Q: What surface does the binder cover? The target is a Desulfitibacter protein annotated as tRNA-(guanine-N1)-methyltransferase, possibly just one domain, and the binder is a 79-residue minibinder.

Target: MKVTDEKSLVEKVPFRAKIDGEPIIIIKVEDELFALHNQCPHLGCALHKGELEGYFLKCPCHDWIFDIRTGEFIDATEIKLPLYQTKIEEGTVYIFKEGRVD

Starting binder: PPLSEMSEAQLIRKIRILLQSAADLDRWLEEVLAAAGSMSPAELRRKRMEYRVMRALIDRILRNTRRALRRARRRRAAQ

Here is the predicted structure of the unmutated complex.
Amino acid sequence: MKVTDEKSLVEKVPFRAKIDGEPIIIIKVEDELFALHNQCPHLGCALHKGELEGYFLKCPCHDWIFDIRTGEFIDATEIKLPLYQTKIEEGTVYIFKEGRVD
Amino acid sequence: PPLSEMSEAQLIRKIRILLQSAADLDRWLEEVLAAAGSMSPAELRRKRMEYRVMRALIDRILRNTRRALRRARRRRAAQ
Repeated sequence: MKVTDEKSLVEKVPFRAKIDGEPIIIIKVEDELFALHNQCPHLGCALHKGELEGYFLKCPCHDWIFDIRTGEFIDATEIKLPLYQTKIEEGTVYIFKEGRVD
Repeated sequence: PPLSEMSEAQLIRKIRILLQSAADLDRWLEEVLAAAGSMSPAELRRKRMEYRVMRALIDRILRNTRRALRRARRRRAAQ
């Protein structure tokens, strides 16, 4: 699924998008892209408004912290944000539901 | 960082935020129950299960954080 041009992605700045009506964010860190659901599993708070430090995204509502590489909530790793696979092709960013492509 | 590496002040702040997380989740459940007449039984069951799972999770993190705070206070007192 086409999401945006790669030029729109700024290092460590969440980019908001929607895929099939689902709110997502795309984050660029050290030339790698991470795509995640844009709702905290606690009460649905928007994660793009949170602070990013390294690979750790802090929800602004109750300070829940997620590792964007795995989607895991750091205080209880059984809680995970859905992740999306990403691909850059000819300067265009694509995302895919389910699983990670290596 | 791991709870064992957090300062007493960080642990106290985390406890305060965890208590707010629980209170907000309890308020959310109250709203769900007030709107139960407009939900299918299956939807209501799903939301109640979501509450039970999430509340238990917050309580567990809260217990662990309080334990970490007690440990940090004991270390300071032993100096």

A: It covers mostly loops, around target residues P41 to L43, H62 and F73 to I79, plus D63 and W64 on a strand. The binder's first helix lies along target H42, L43, H62 and D63, while its second reaches W64 and the loop carrying F73. All structures and binding outcomes here are computed predictions, not measurements.

Q: The first trial edits the binder from Q to L at position 20, where the first-helix glutamine grazes target H62. Would ordering it give me a better binder?

A: No, an equivalent one is predicted, so the start remains the working design. Leucine also just brushes H62, probably too lightly for its chemistry to matter.

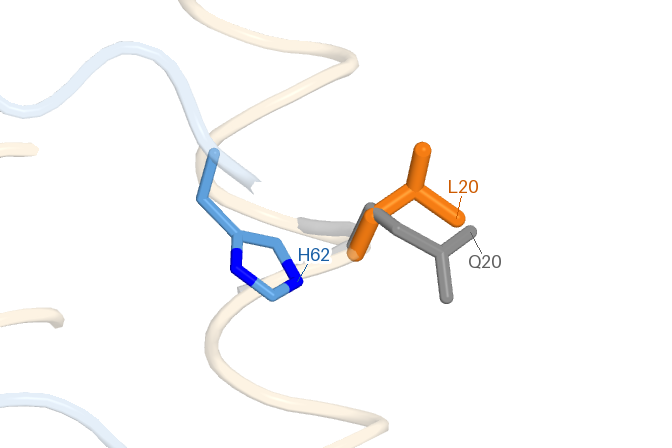
Q to L at position 20 beside target H62, with the old side chain gray, the new one orange and target residues blue. The close-ups each come from a single predicted structure, whose polar contacts are dashed; the text counts only contacts that most of the models share.

Q: How would E to K at position 50 change engagement? This second-helix glutamate has no lasting target contact.

A: It strengthens predicted engagement and joins the working design. Lysine hydrogen-bonds to the backbone of target H42, while binder M54 shifts from target H42 to P41. The gain plausibly arises because lysine can donate to a backbone carbonyl, which glutamate cannot.

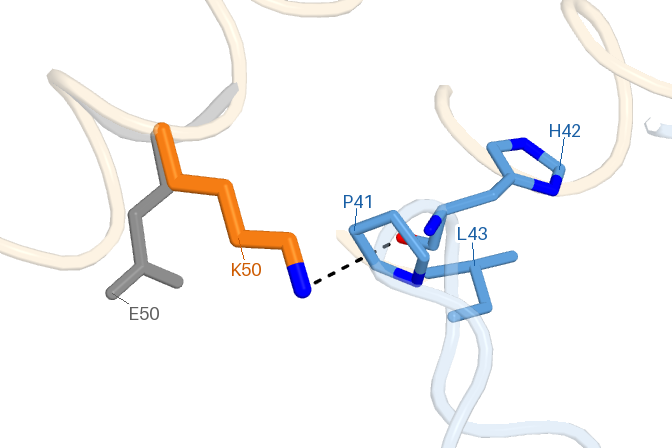
E to K at position 50, with target P41, H42 and L43.

Q: Take L to W at both positions 25 and 57. Binder L25 rests against target L43, and L57 against target W64, F73, A76 and I79. Does affinity rise or fall?

A: Predicted affinity falls steeply, and the binder has no reliable placement. The bulky rings may not fit, but neither edit can be singled out.

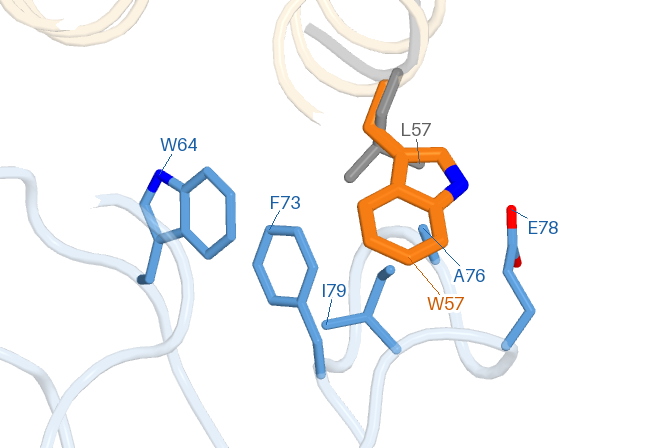
L to W at position 57, overlaid on the earlier pose, with target W64, F73, A76, E78 and I79.

Q: How is the favourability of binding affected by L to R at position 25 with I to P at position 61? The leucine touches target L43, and the second-helix isoleucine target F73 and D75.

A: It drops sharply in the prediction, leaving no trustworthy arrangement. Arginine brings charge to a nonpolar contact and proline can disrupt a helix, so either could be responsible.

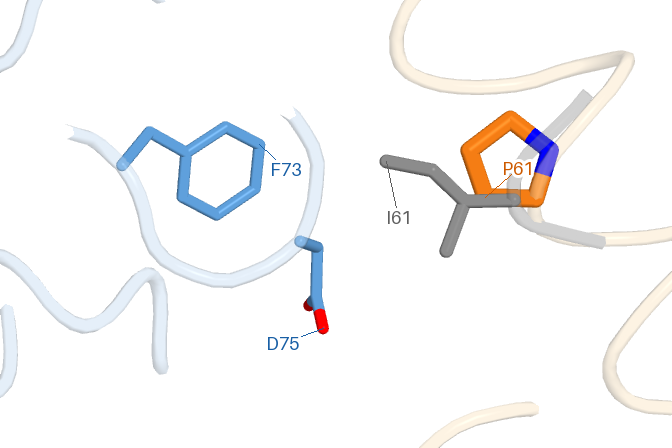
I to P at position 61, overlaid on the earlier pose, with target F73 and D75.

Q: Would ordering L to Y at position 25 with L to Q at position 57 improve my binder? These leucines meet target L43 and the patch around target W64, respectively.

A: No, a far worse binder is predicted, with uncertain placement. Both edits put polar groups at nonpolar contacts, which may be the cost.

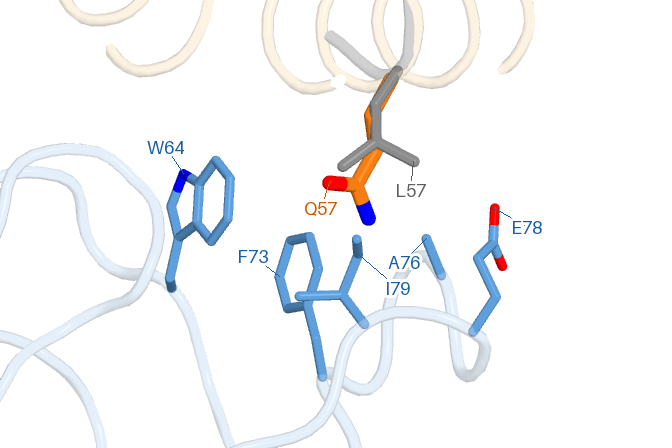
L to Q at position 57, overlaid on the earlier pose, with target W64, F73, A76, E78 and I79.

Q: How would K to D at position 50 with M to W at position 54 change engagement? The lysine bonds to target H42's backbone, and the methionine touches target P41 and W64.

A: Modelled engagement weakens greatly. Tryptophan bonds to target P41's backbone and touches P41, H42, W64 and I79, but aspartate holds nothing steadily. Binder S21 also loses its bond to target H42, and binder L25 leaves target L43. The large ring may displace the first helix, though its effect is not isolated.

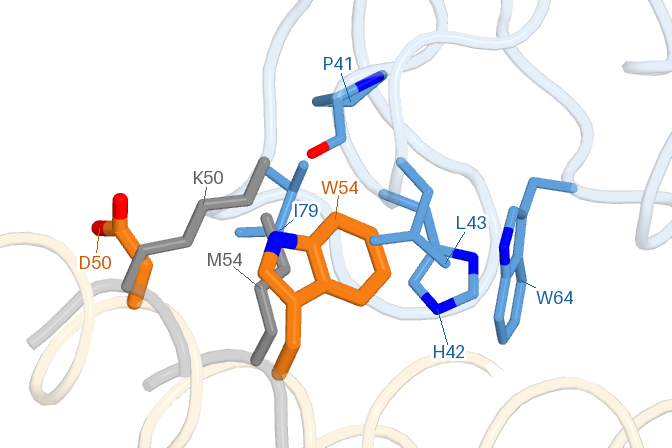
M to W at position 54 and K to D at position 50, with target P41, H42, L43, W64 and I79.

Q: Does I to V at position 61, against target F73 and D75, gain or lose affinity?

A: Neither; predicted affinity is about conserved, and isoleucine stays. Valine keeps D75 but loses F73. Binder S21 gains a hydrogen bond to target W64 and binder M54 reaches target I79, perhaps compensating.

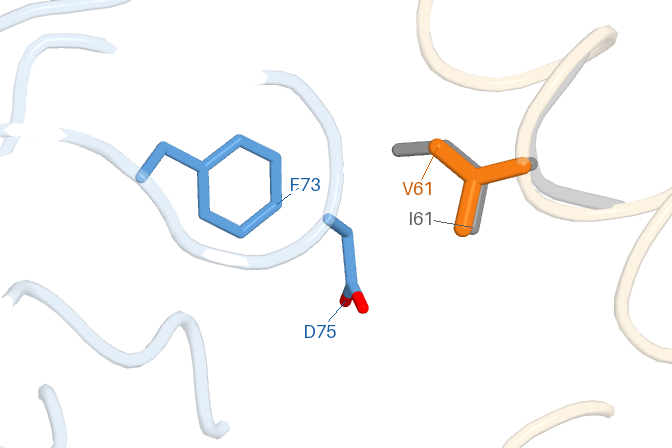
I to V at position 61, with target F73 and D75.

Q: What happens to favourability with K to Q at position 50 and L to F at position 57? The lysine holds target H42's backbone, and the leucine meets target W64, F73, A76 and I79.

A: It is predicted to go down. Glutamine loses the backbone bond, while phenylalanine leaves W64 and F73 to lie against target A76, E78 and I79. The missing bond is a plausible cause, but the ring may contribute.

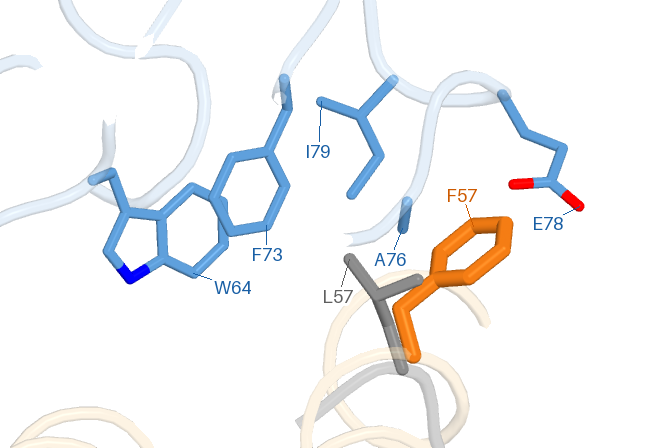
L to F at position 57, with target W64, F73, A76, E78 and I79.

Q: Binder R60, on the second helix, forms a salt bridge with target E78. Would ordering R to V at position 60 give me a better binder?

A: No, a worse one is expected. Short, uncharged valine makes no stable target contact. As this edit comes alone, it suggests the salt bridge is worth keeping.

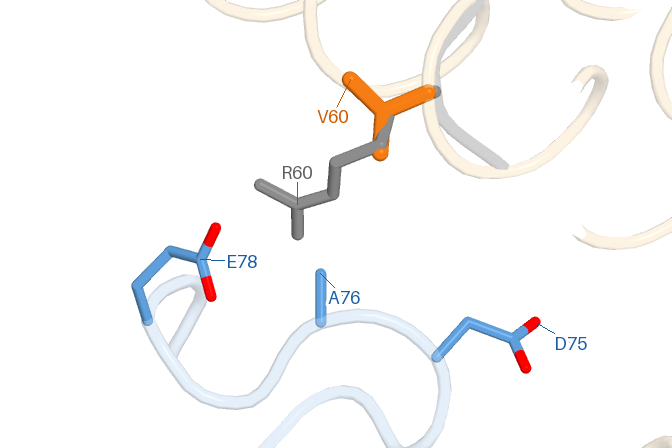
R to V at position 60, with target D75, A76 and E78.

Q: How would S to E at position 21 with I to Y at position 58 alter engagement? The serine has a backbone hydrogen bond with target H42 and touches H62; the isoleucine sits against target W64.

A: Predicted engagement is much weaker. Tyrosine hydrogen-bonds to target H42 and W64, but glutamate loses the H42 bond and lies near the negative target D63. Binder I17 loses its contacts, and binder D24 its bond to target H62. Repulsion and crowding may both unsettle the first helix.

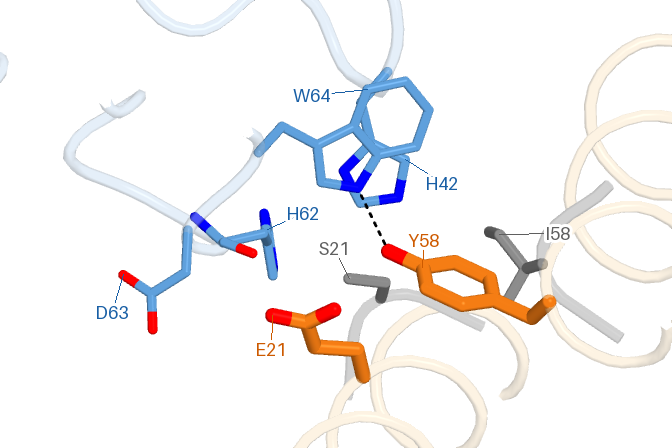
S to E at position 21 and I to Y at position 58, with target H42, H62, D63 and W64.

Q: Consider I to K at position 17 with L to I at position 57. Binder I17 touches target H62 and D63, and L57 covers target W64, F73, A76 and I79. Is affinity gained or lost?

A: The variant gains predicted affinity, and both edits enter the working design. Lysine keeps the same neighbours, and its charge may suit D63, although no salt bridge appears. Isoleucine settles against target E78 and I79. Binder S21 bonds to target W64, and binder M54 trades target P41 for H42 and I79. Neither edit earns the credit alone.

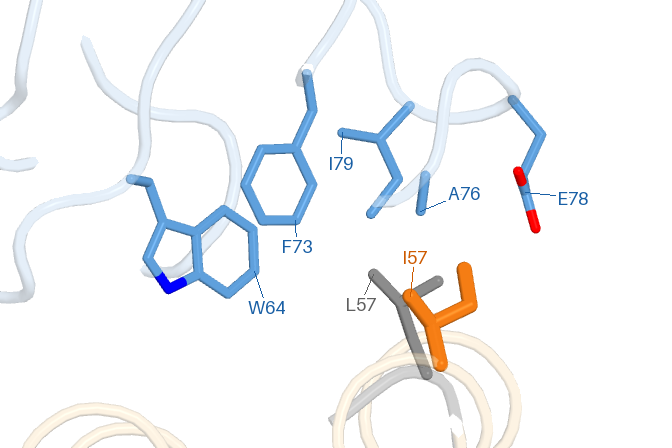
L to I at position 57, with target W64, F73, A76, E78 and I79.

Q: How does favourability respond to Q to A at position 20 with L to E at position 25? The glutamine skims target H62, and the leucine meets target L43.

A: It declines in the prediction. Alanine makes no steady contact, and glutamate swaps L43 for a hydrogen bond to target H42. Binder K17 gains a salt bridge with target D63, but binder S21 loses its bonds to target H42 and W64. The new polar contacts probably fail to repay those losses.

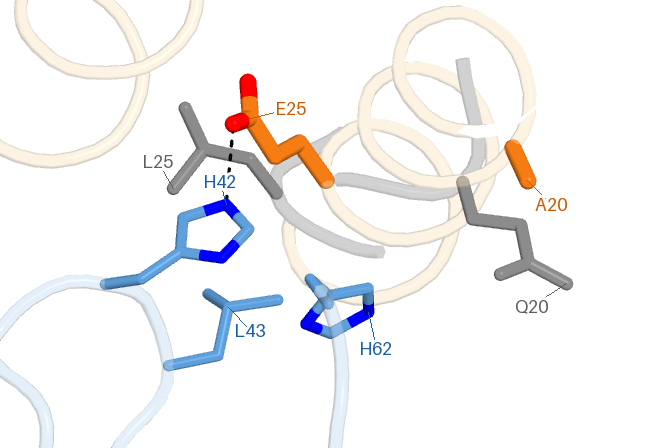
L to E at position 25 and Q to A at position 20, with target H42, L43 and H62.

Q: Would ordering V to F at position 53 with A to P at position 56 improve my binder? Neither second-helix residue touches the target consistently.

A: Yes, a better binder is predicted, and both edits are carried forward. Phenylalanine reaches target E78 and I79, proline stays off the target, and binder K50 adds a bond to target P41's backbone. The ring's packing might help, or proline might reshape the helix; this trial cannot separate them.

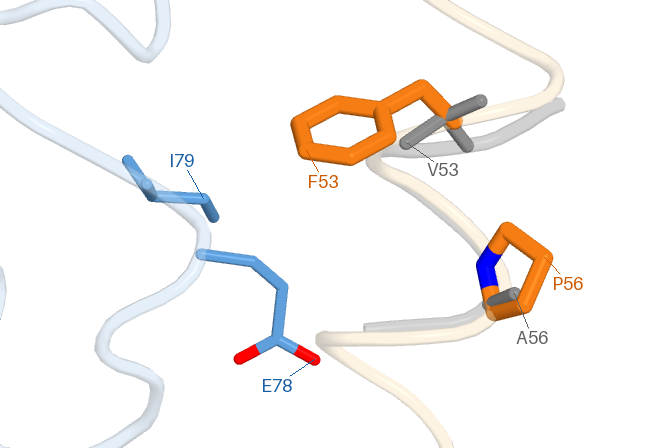
V to F at position 53 and A to P at position 56, with target E78 and I79.

Q: How would S to Q at position 21 with I to L at position 58 change engagement? The serine hydrogen-bonds with target H42 and W64, and the isoleucine leans on W64.

A: It weakens greatly in the model. Glutamine keeps those bonds and adds one to target H62's backbone, while leucine still touches W64. Yet binder K17 leaves target H62 and binder L25 leaves target L43. The contacts do not fully explain the drop, though a longer residue at 21 may push the helix away.

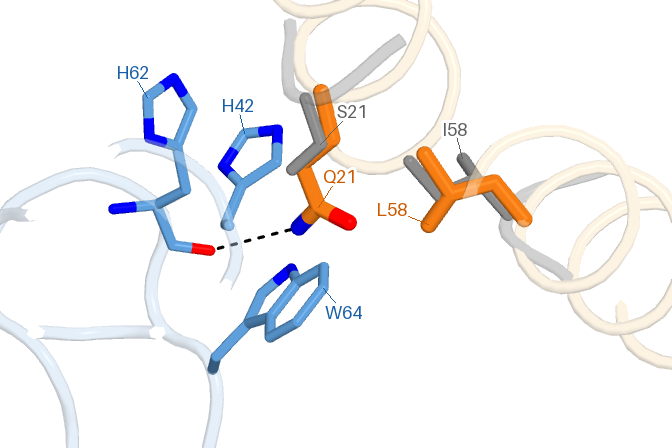
S to Q at position 21 and I to L at position 58, with target H42, H62 and W64.

Q: Does F to L at position 53, where the ring meets target E78 and I79, gain or lose affinity?

A: Neither; computed affinity is roughly conserved, and phenylalanine stays. Leucine makes no lasting contact, so the ring's packing seems dispensable.

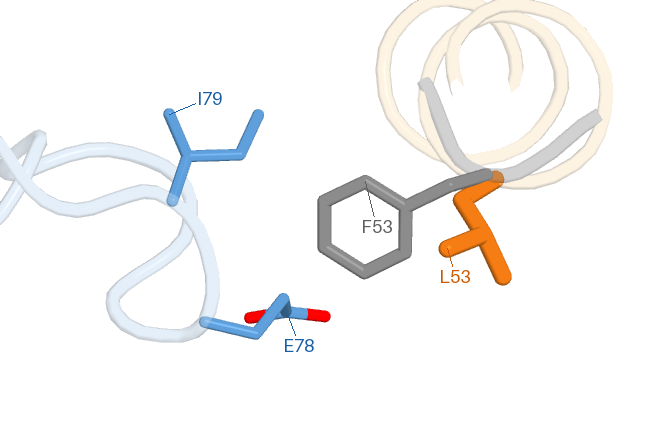
F to L at position 53, with target E78 and I79.

Q: How is favourability affected by W to V at position 28? This first-helix tryptophan touches target L43.

A: It is essentially unaffected in the prediction, and the edit is not kept. Valine still reaches L43, suggesting a small nonpolar side chain suffices.

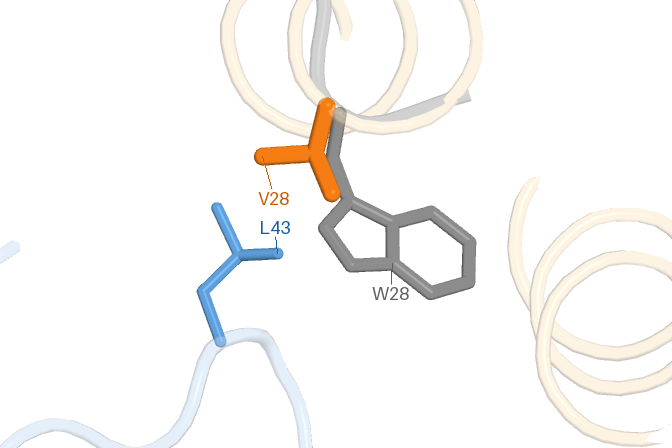
W to V at position 28, with target L43.

Q: Would ordering K to L at position 17 with I to N at position 61 give me a better binder? The lysine lies against target H62 and D63, the isoleucine against target F73 and D75.

A: No, a much worse one is predicted, without a dependable pose. Losing positive charge near D63 could hurt, as could polar asparagine beside F73. Since earlier designs dock with nonpolar isoleucine at 17, asparagine is the likelier suspect.

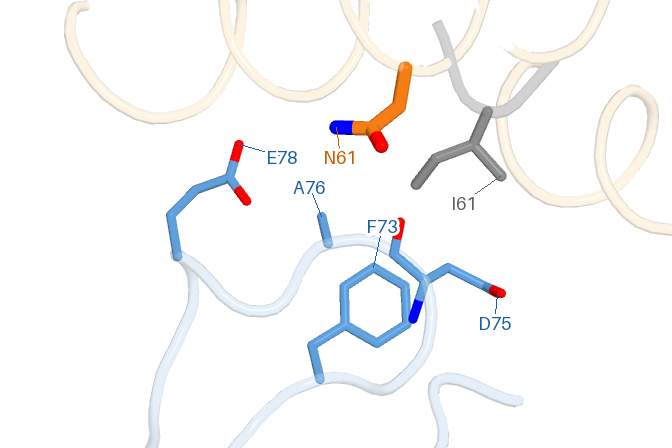
I to N at position 61, with target F73, D75, A76 and E78.

Q: How would L to K at position 25 alone change engagement? The leucine's partner is target L43.

A: Predicted engagement weakens drastically, and the model cannot place the binder with confidence. This edit isolates the position, suggesting that the contact with L43 needs a nonpolar partner.

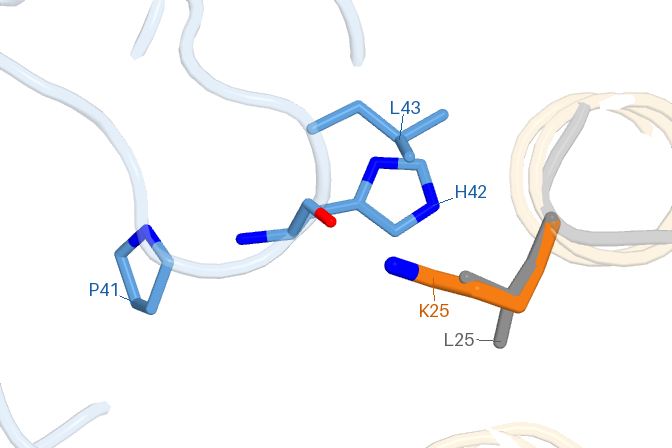
L to K at position 25, overlaid on the earlier pose, with target P41, H42 and L43.

Q: Does F to T at position 53, beside target E78 and I79, gain or lose affinity?

A: Neither; predicted affinity holds about level, and the working design stands. Threonine, like leucine, lacks steady contact, so the earlier gain is hard to attribute to the ring. Proline at 56 may matter, but it is never tried alone.

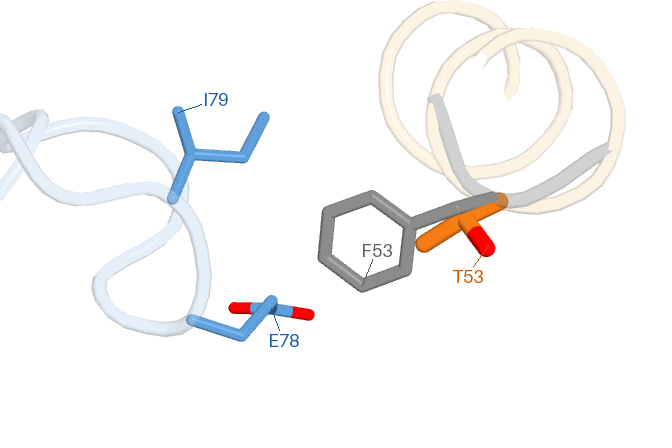
F to T at position 53, with target E78 and I79.

Q: Which design is best overall?

A: The one carrying I to K at position 17, E to K at position 50, V to F at position 53, A to P at position 56 and L to I at position 57. It is predicted to bind far better than the start, with a confidently modelled interface.

Final binder: PPLSEMSEAQLIRKIRKLLQSAADLDRWLEEVLAAAGSMSPAELRRKRMKYRFMRPIIDRILRNTRRALRRARRRRAAQ

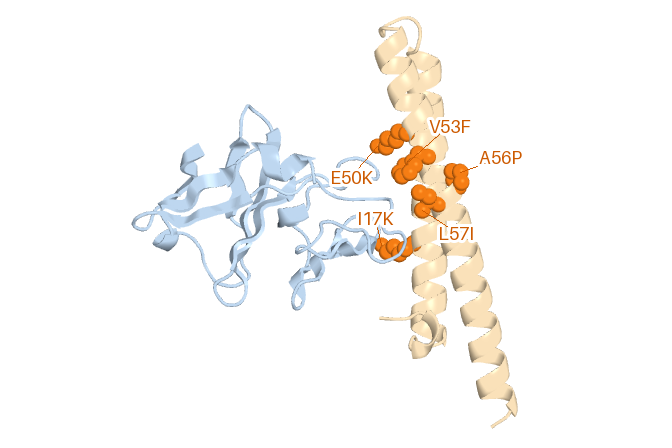
The whole final complex, with the target pale blue, the binder pale orange and side chains differing from the start as orange spheres.

Q: What does this target want from a binder?

A: The predictions favor a nonpolar core: binder L25 against target L43, M54 and I58 against target W64, I57 beside target I79, and isoleucine or valine at 61 near target D75. Around it, they favor binder K50 bonding to the backbone of target P41 and H42, and R60 pairing with target E78. The best design also keeps a small serine at 21, binder D24 bonded to target H62, and R13, K14 and K17 facing the acidic target D63 and D75. Positions 20, 28 and 53 tolerate the single edits tried.

The predictions disfavor lysine at 25, where every other replacement also comes with a loss, and valine at 60. Less certainly, because the edits come in pairs, they disfavor longer residues at 21, aromatic rings at 54, 57 or 58, aspartate or glutamine at 50, and proline or asparagine at 61.